Editing a nanobody against Psychromonas 1,4-alpha-glucan branching protein

The target, possibly a single domain of this protein: MSIKKQYLKSKPEVKITFEIESKDAADADSISLLSEHNDWQTIEFKKLKSGKFKVAFNVSTATCEGFQYIFQVTNSTGEQSMLLPTGADNYVDNGMNDGGQNAVLKIA

The starting nanobody: QLQLVESGGGLVQAGGSLRLSCTASGSIGIGGWFRQGPGKEREFVAYIYLYTDYTYYADSVKGRFTISRDNAKNTLYLQMNSLKSEDTAVYYCAARAGGGRGEFVWGKGTRVTVSS

The two are predicted to dock like this:
Amino acid sequence: MSIKKQYLKSKPEVKITFEIESKDAADADSISLLSEHNDWQTIEFKKLKSGKFKVAFNVSTATCEGFQYIFQVTNSTGEQSMLLPTGADNYVDNGMNDGGQNAVLKIA
Amino acid sequence: QLQLVESGGGLVQAGGSLRLSCTASGSIGIGGWFRQGPGKEREFVAYIYLYTDYTYYADSVKGRFTISRDNAKNTLYLQMNSLKSEDTAVYYCAARAGGGRGEFVWGKGTRVTVSS
């Protein structure tokens, strides 16, 4: 699992890239990002030829101090589950009283 | 400011069904139902991620309750079947606002009473 932050020189933005291998994502067929930065709308990971999954997007450094996120994984039979990503800057209670957490990425 | 209004509560006999509704004043990405029974702390019932339809239920309601959504109407539903006296509670709709750092916006609640 890798996280890359690329702060742009010409704009108050950072490009965020998540990359994960299928074996670290419960052998997923597909992976979606669920994130606070876009009101929990899904962003599908692209599956690379290497078998890794990758997603990239930009976040404003002027308006975003950080955001919560989690991955939704779908296996080969179509079963869905939530995966707590590794390597986050912090982890917080997801607020559901279910004992679950969300990952947090710090931006500004 | 996001506002949530619950409806559909009432008196029902054990074994019966009720459908609760929660209408939001704007779009929501994560919504849920919580309840507080007499003399108890507020407890989780169910939640849904509205854009992916991922749902999660407390063990006490699995197989009996179903959470659903209508994004065009900014509305969440809780279909409650096979009701038991222990389901008697005030049911609260909740949704994330302000970026989701554990800060839910709460409705005022709707009362459900299950009689034997």

The site combines target strand residues, including L34, Q72 and M82, with loops spanning E36 to T42 and N94 to D98. Both chains are numbered sequentially, without an antibody numbering scheme, and every edit is in the binder. All structures and binding changes are computed, and none is confirmed by measurement. Each variant is built on and compared with the incumbent, the best design so far.

1. Q: With Y to I at position 54 and Y to F at position 56, is the predicted binding stronger or weaker? A: Far weaker. In the incumbent, binder Y54 rests against target S81 and M82, and binder Y56 against target D98. The edits remove one ring and both hydroxyls, but the variant has no reliable modelled pose to show which loss matters.

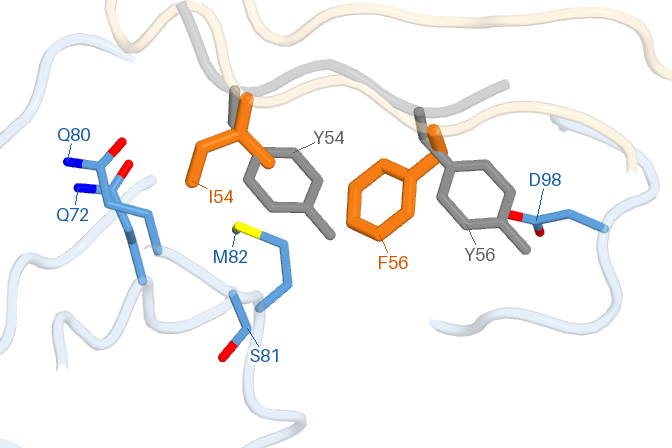
Y to I at position 54 and Y to F at position 56, old side chains gray and new orange, with target S81, M82 and D98 in blue. Here and below, any dashes link polar atoms that lie close in one sampled model; the text goes by what most predictions agree on, which may be fewer bonds.

2. Q: With Y to G at position 51 and R to K at position 96, does the variant retain, exceed or fall short of the incumbent's predicted binding? A: It falls short. Binder Y51 originally touches target Q41, while binder R96 meets target W40 and hydrogen-bonds to the target's N94 backbone. Glycine leaves no side chain for packing, a possible cost, though the variant cannot be placed with confidence.

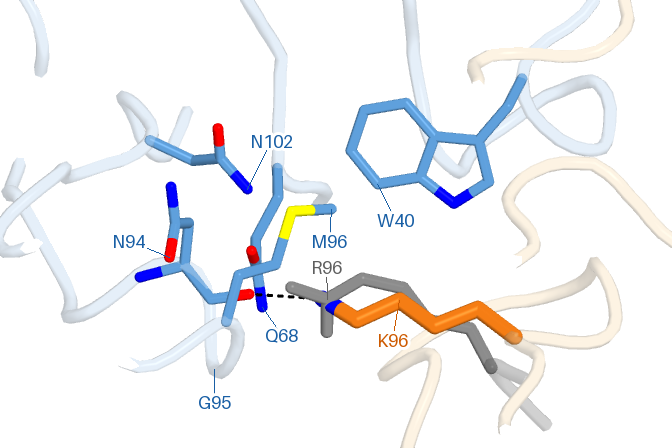
R to K at position 96, with target W40, Q68 and N94.

3. Q: For Y to K at position 54 and R to K at position 101, which way does computed binding move? A: Sharply downward. Binder Y54 covers target S81 and M82, whereas binder R101 only grazes target E36. No dependable pose emerges, but a charged, flexible lysine is plausibly a poor substitute for a ring beside methionine.

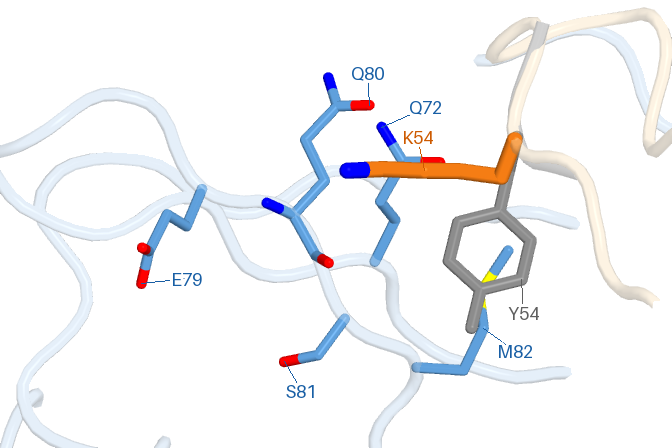
Y to K at position 54, laid onto the incumbent's pose, with target Q80, S81 and M82.

4. Q: Is a variant with Y to R at position 49 and R to L at position 101 expected to beat the incumbent? A: Probably not; it falls short. Binder R49 keeps tyrosine's contacts with target L34 and M82 but loses target W40. Binder L101 trades a glancing touch on target E36 for packing against target Q68 and N94, and binder R96 loses its hydrogen bond. A charge on the hydrophobic patch may outweigh the new packing.

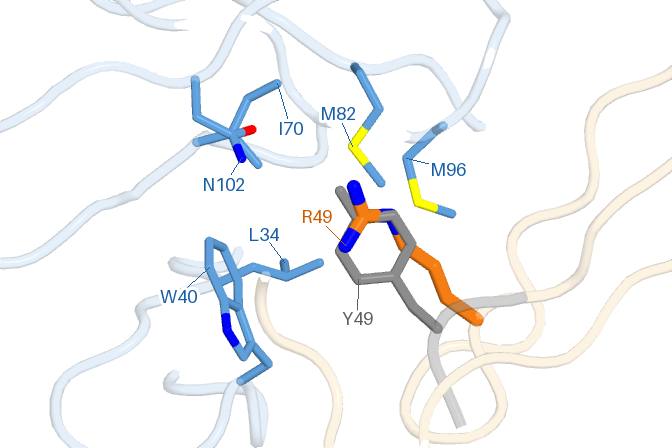
Y to R at position 49, with target L34, W40 and M82.

5. Q: Do Y to V at position 51 and G to N at position 100 do anything to predicted binding? A: Yes, they weaken it greatly. In the incumbent, binder Y51 lies against target Q41, and binder G100 brushes target E36. Valine has less reach and asparagine may restrict the loop, but without a trustworthy pose these remain guesses.

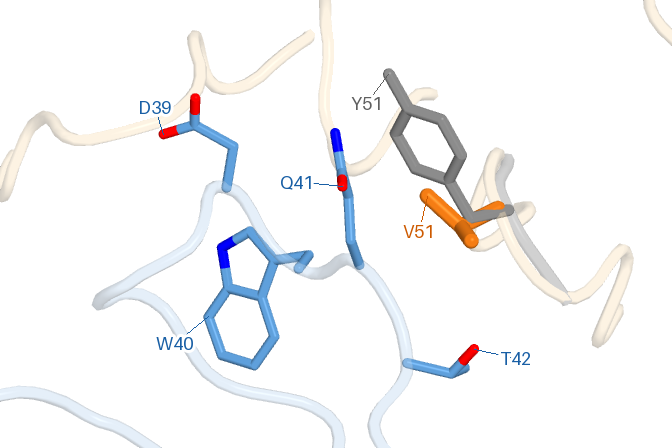
Y to V at position 51, with target W40 and Q41.

6. Q: Do Y to R at position 47 and T to S at position 52 make a stronger or weaker predicted binder? A: A much weaker one. Binder Y47 sits on target M96 and hydrogen-bonds to target D98. Binder T52 contacts target L34, T42 and Q72, hydrogen-bonding to the last. The new contacts are uncertain, but replacing the ring is the more drastic change and the likelier cause.

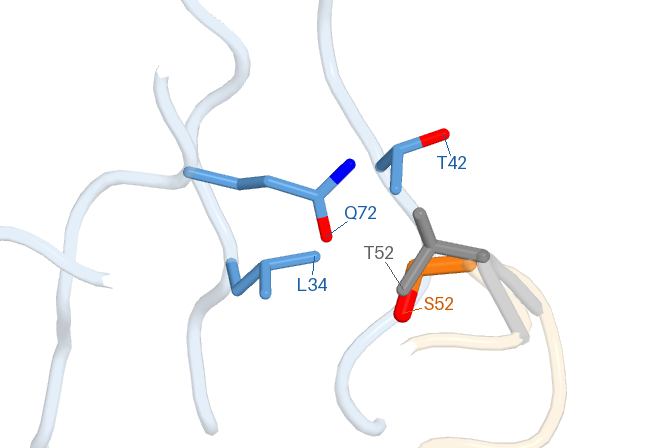
T to S at position 52, laid onto the incumbent's pose, with target L34, T42 and Q72.

7. Q: With G to S at position 29 and G to V at position 98, does modelled binding match, exceed or trail the incumbent's? A: It far exceeds it, and both edits carry forward. The glycines scarcely reach the target, whereas binder S29 packs against target W40 and binder V98 against target D39. The binder's R42 backbone also gains a hydrogen bond to target N97. The added side chains may fill gaps and steady the loops, though neither can be credited alone.

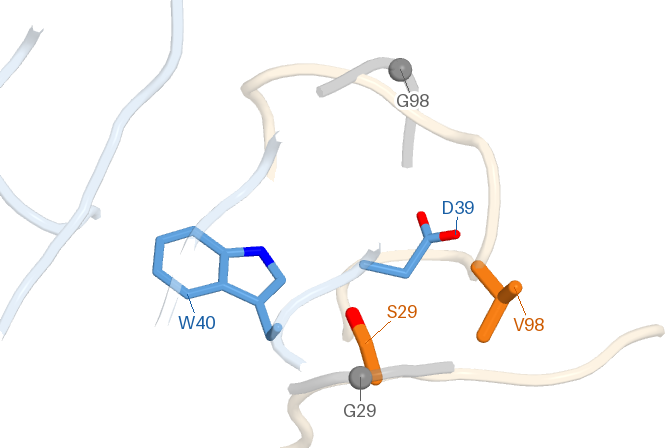
G to S at position 29 and G to V at position 98, with target D39 and W40.

8. Q: In which direction do T to P at position 52 and R to K at position 96 shift predicted binding? A: Steeply downward. Binder P52 keeps target T42 but loses threonine's hydrogen bond to target Q72, and binder K96 loses arginine's bond to the target's N94 backbone. The bond between binder Y47 and target D98 also disappears, so proline's rigid backbone may be disturbing its neighbours.

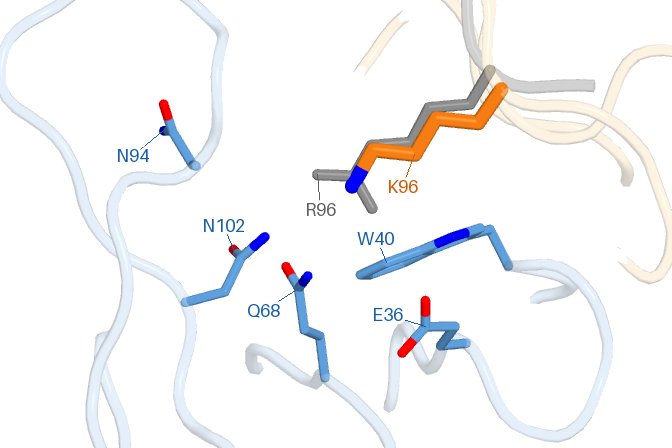
R to K at position 96, with target W40, Q68 and N94.

9. Q: Would I to V at position 30 with Y to W at position 47 be expected to outdo the incumbent? A: Probably not; it falls far short. Binder I30 touches target W40 and M96, and binder Y47 engages target M96 and D98. The variant has no convincing pose. Valine shortens a hydrophobic contact, and bulky tryptophan may be unable to reproduce tyrosine's hydrogen bond.

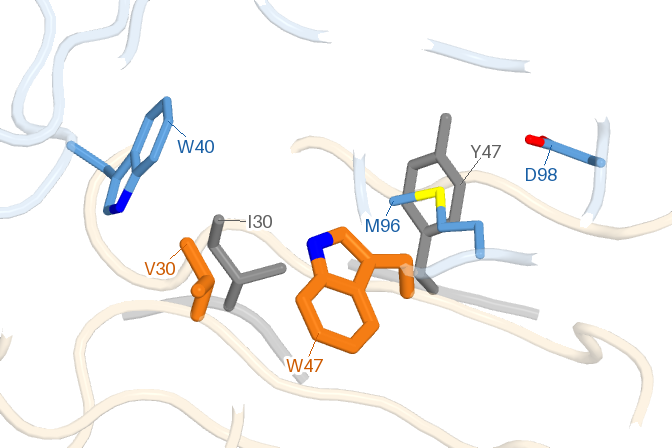
I to V at position 30 and Y to W at position 47, with target W40, M96 and D98.

10. Q: Do R to K at position 96 and G to H at position 102 affect computed binding at all? A: Yes, they strengthen it, and both join the incumbent. Binder K96 gives up the hydrogen bond to target N94 and only skims target W40. Binder H102, like the glycine before it, hardly meets target E36, and binder R101 loses its salt bridge to that residue. These contacts do not explain the gain.

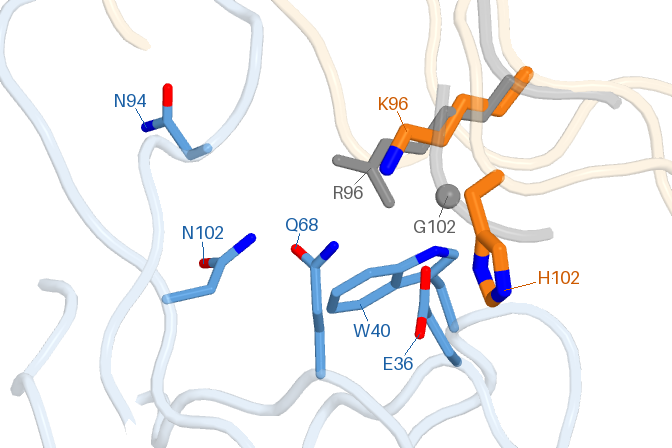
R to K at position 96 and G to H at position 102, with target E36, W40 and N94.

11. Q: After Y to M at position 47 and Y to I at position 54, is modelled binding stronger or weaker? A: Much weaker. Binder M47 still meets target M96 but has no hydroxyl for target D98. Binder I54 keeps target M82 and gains target Q72 while losing target Q80 and S81. Binder I30 and F34 also lose target M96. Hydrophobic character alone appears insufficient to replace this pair of tyrosines.

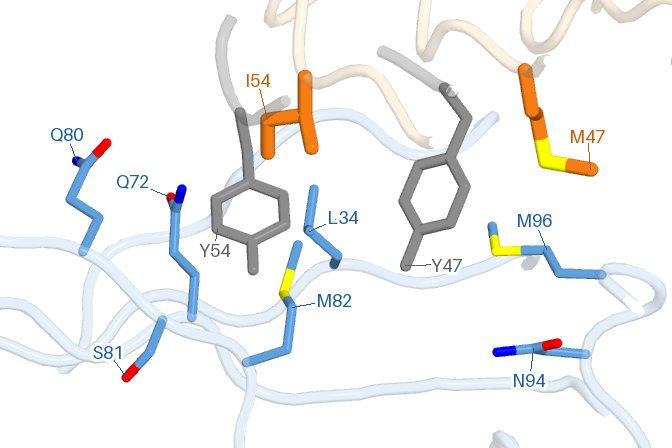
Y to M at position 47 and Y to I at position 54, with target Q72, M82 and M96.

12. Q: With S to P at position 29 and Y to F at position 49, does the variant retain, exceed or fall short of the incumbent's computed binding? A: It falls far short. Binder P29 keeps target W40 and adds target D39. Binder F49 holds target L34 and M82 but loses tyrosine's contacts with target W40 and M96. The hydroxyl may help span this patch, although proline could also strain its loop.

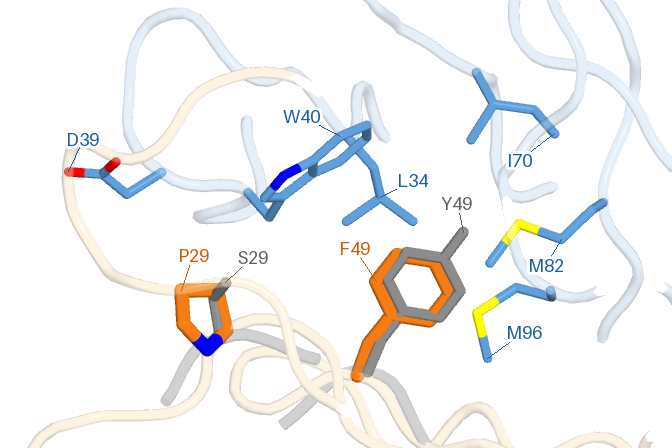
S to P at position 29 and Y to F at position 49, with target L34, W40, M82 and M96.

13. Q: For Y to V at position 47 and F to S at position 104, which way does predicted binding go? A: Downward. Binder V47 keeps target M96 but loses the hydrogen bond to target D98. Binder S104 makes no lasting contact, whereas phenylalanine covers target G95 and M96. Both smaller side chains plausibly loosen the hold on the same target loop.

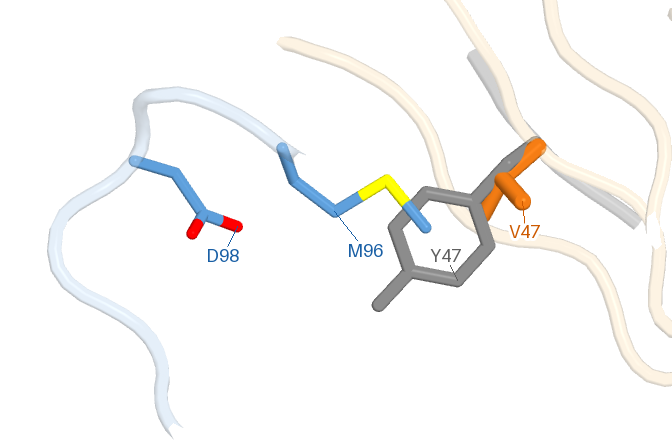
Y to V at position 47, with target M96 and D98.

14. Q: Is Y to F at position 51 with Y to T at position 56 expected to beat the incumbent? A: Probably not; they are about even, and the incumbent stays. Binder F51 meets target Q41 just as tyrosine does, suggesting that the ring is enough. Binder T56 has no steady contact, but the tyrosine it replaces only brushes target D98, so there seems little to lose.

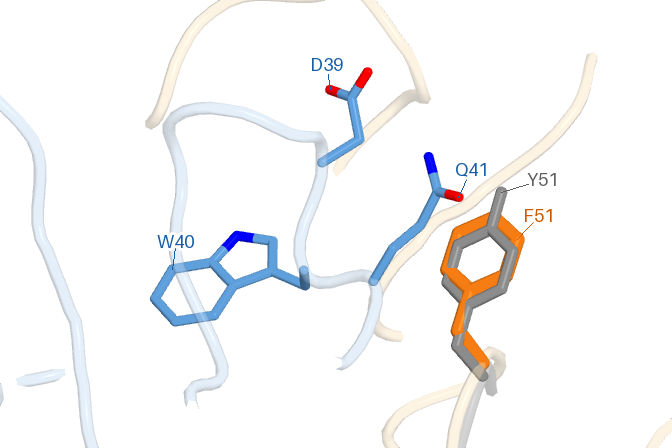
Y to F at position 51, with target D39, W40 and Q41.

15. Q: Do T to A at position 52 and Y to S at position 56 change predicted binding? A: Yes, they strengthen it, and both are kept. Binder A52 settles against target L34, giving up target T42 and the hydrogen bond to target Q72. Binder S56 drops a marginal touch on target D98, while binder Y51 gains target W40. Smaller side chains may let this loop sit more snugly on the hydrophobic surface.

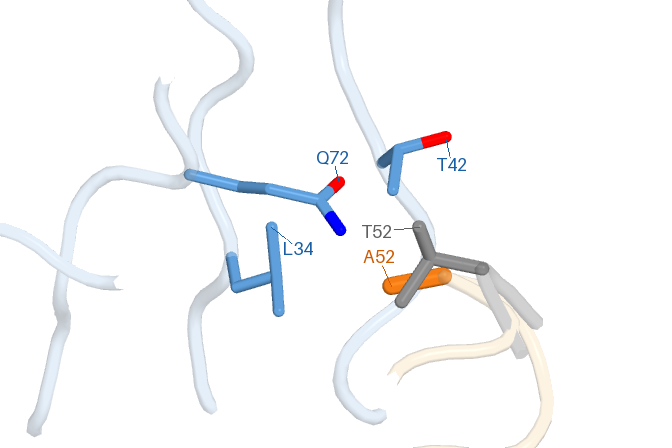
T to A at position 52, with target L34, T42 and Q72.

16. Q: Do V to K at position 98 and F to W at position 104 give a stronger or weaker predicted binder? A: Weaker. Binder K98 still touches target D39, and binder W104 keeps target G95 and M96 while adding a hydrogen bond to that glycine's backbone. These local contacts do not explain the decline, though binder Y51 losing target W40 may contribute.

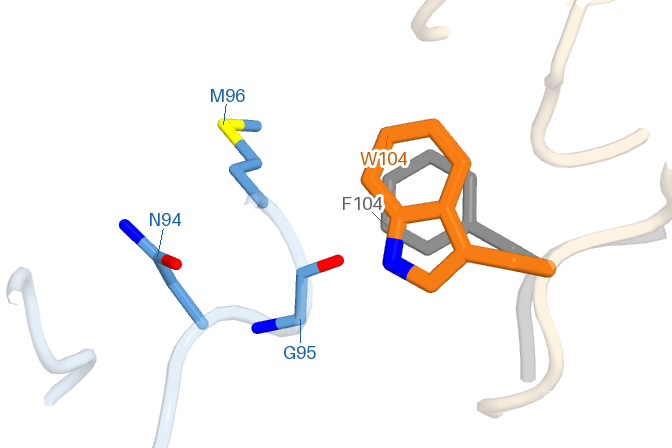
F to W at position 104, with target N94, G95 and M96.

The best design overall is variant 15, predicted to bind far better than the start. It carries binder S29, A52, S56, K96, V98 and H102.

Its sequence: QLQLVESGGGLVQAGGSLRLSCTASGSISIGGWFRQGPGKEREFVAYIYLYADYTSYADSVKGRFTISRDNAKNTLYLQMNSLKSEDTAVYYCAAKAVGGRHEFVWGKGTRVTVSS

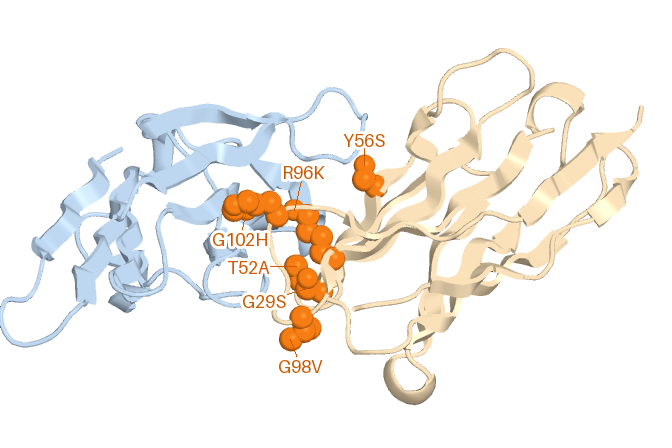
The final complex, with the target pale blue, the binder pale orange and side chains that differ from the start as orange spheres.

The predictions favor an aromatic core. Binder Y47 packs against target M96 and hydrogen-bonds to target D98, binder Y49 spans target L34, W40, M82 and M96, and binder Y54 covers target Q80 to M82. Binder F34, F44 and F104 line the target's G95 to D98 loop, and binder I30 meets target W40. At binder position 51, either tyrosine or phenylalanine appears to suit target Q41.

Around that core, they favor compact side chains: binder S29 at target W40, binder V98 at target D39 and binder A52 at target L34. Binder H102 hydrogen-bonds to target E36 in the final model, and binder position 56 needs no ring.

The predictions disfavor variants that replace binder Y47, Y49, Y54 or F104, remove the ring at position 51, or put proline at 29 or 52. Because every variant pairs two edits, these preferences for individual positions remain inferences.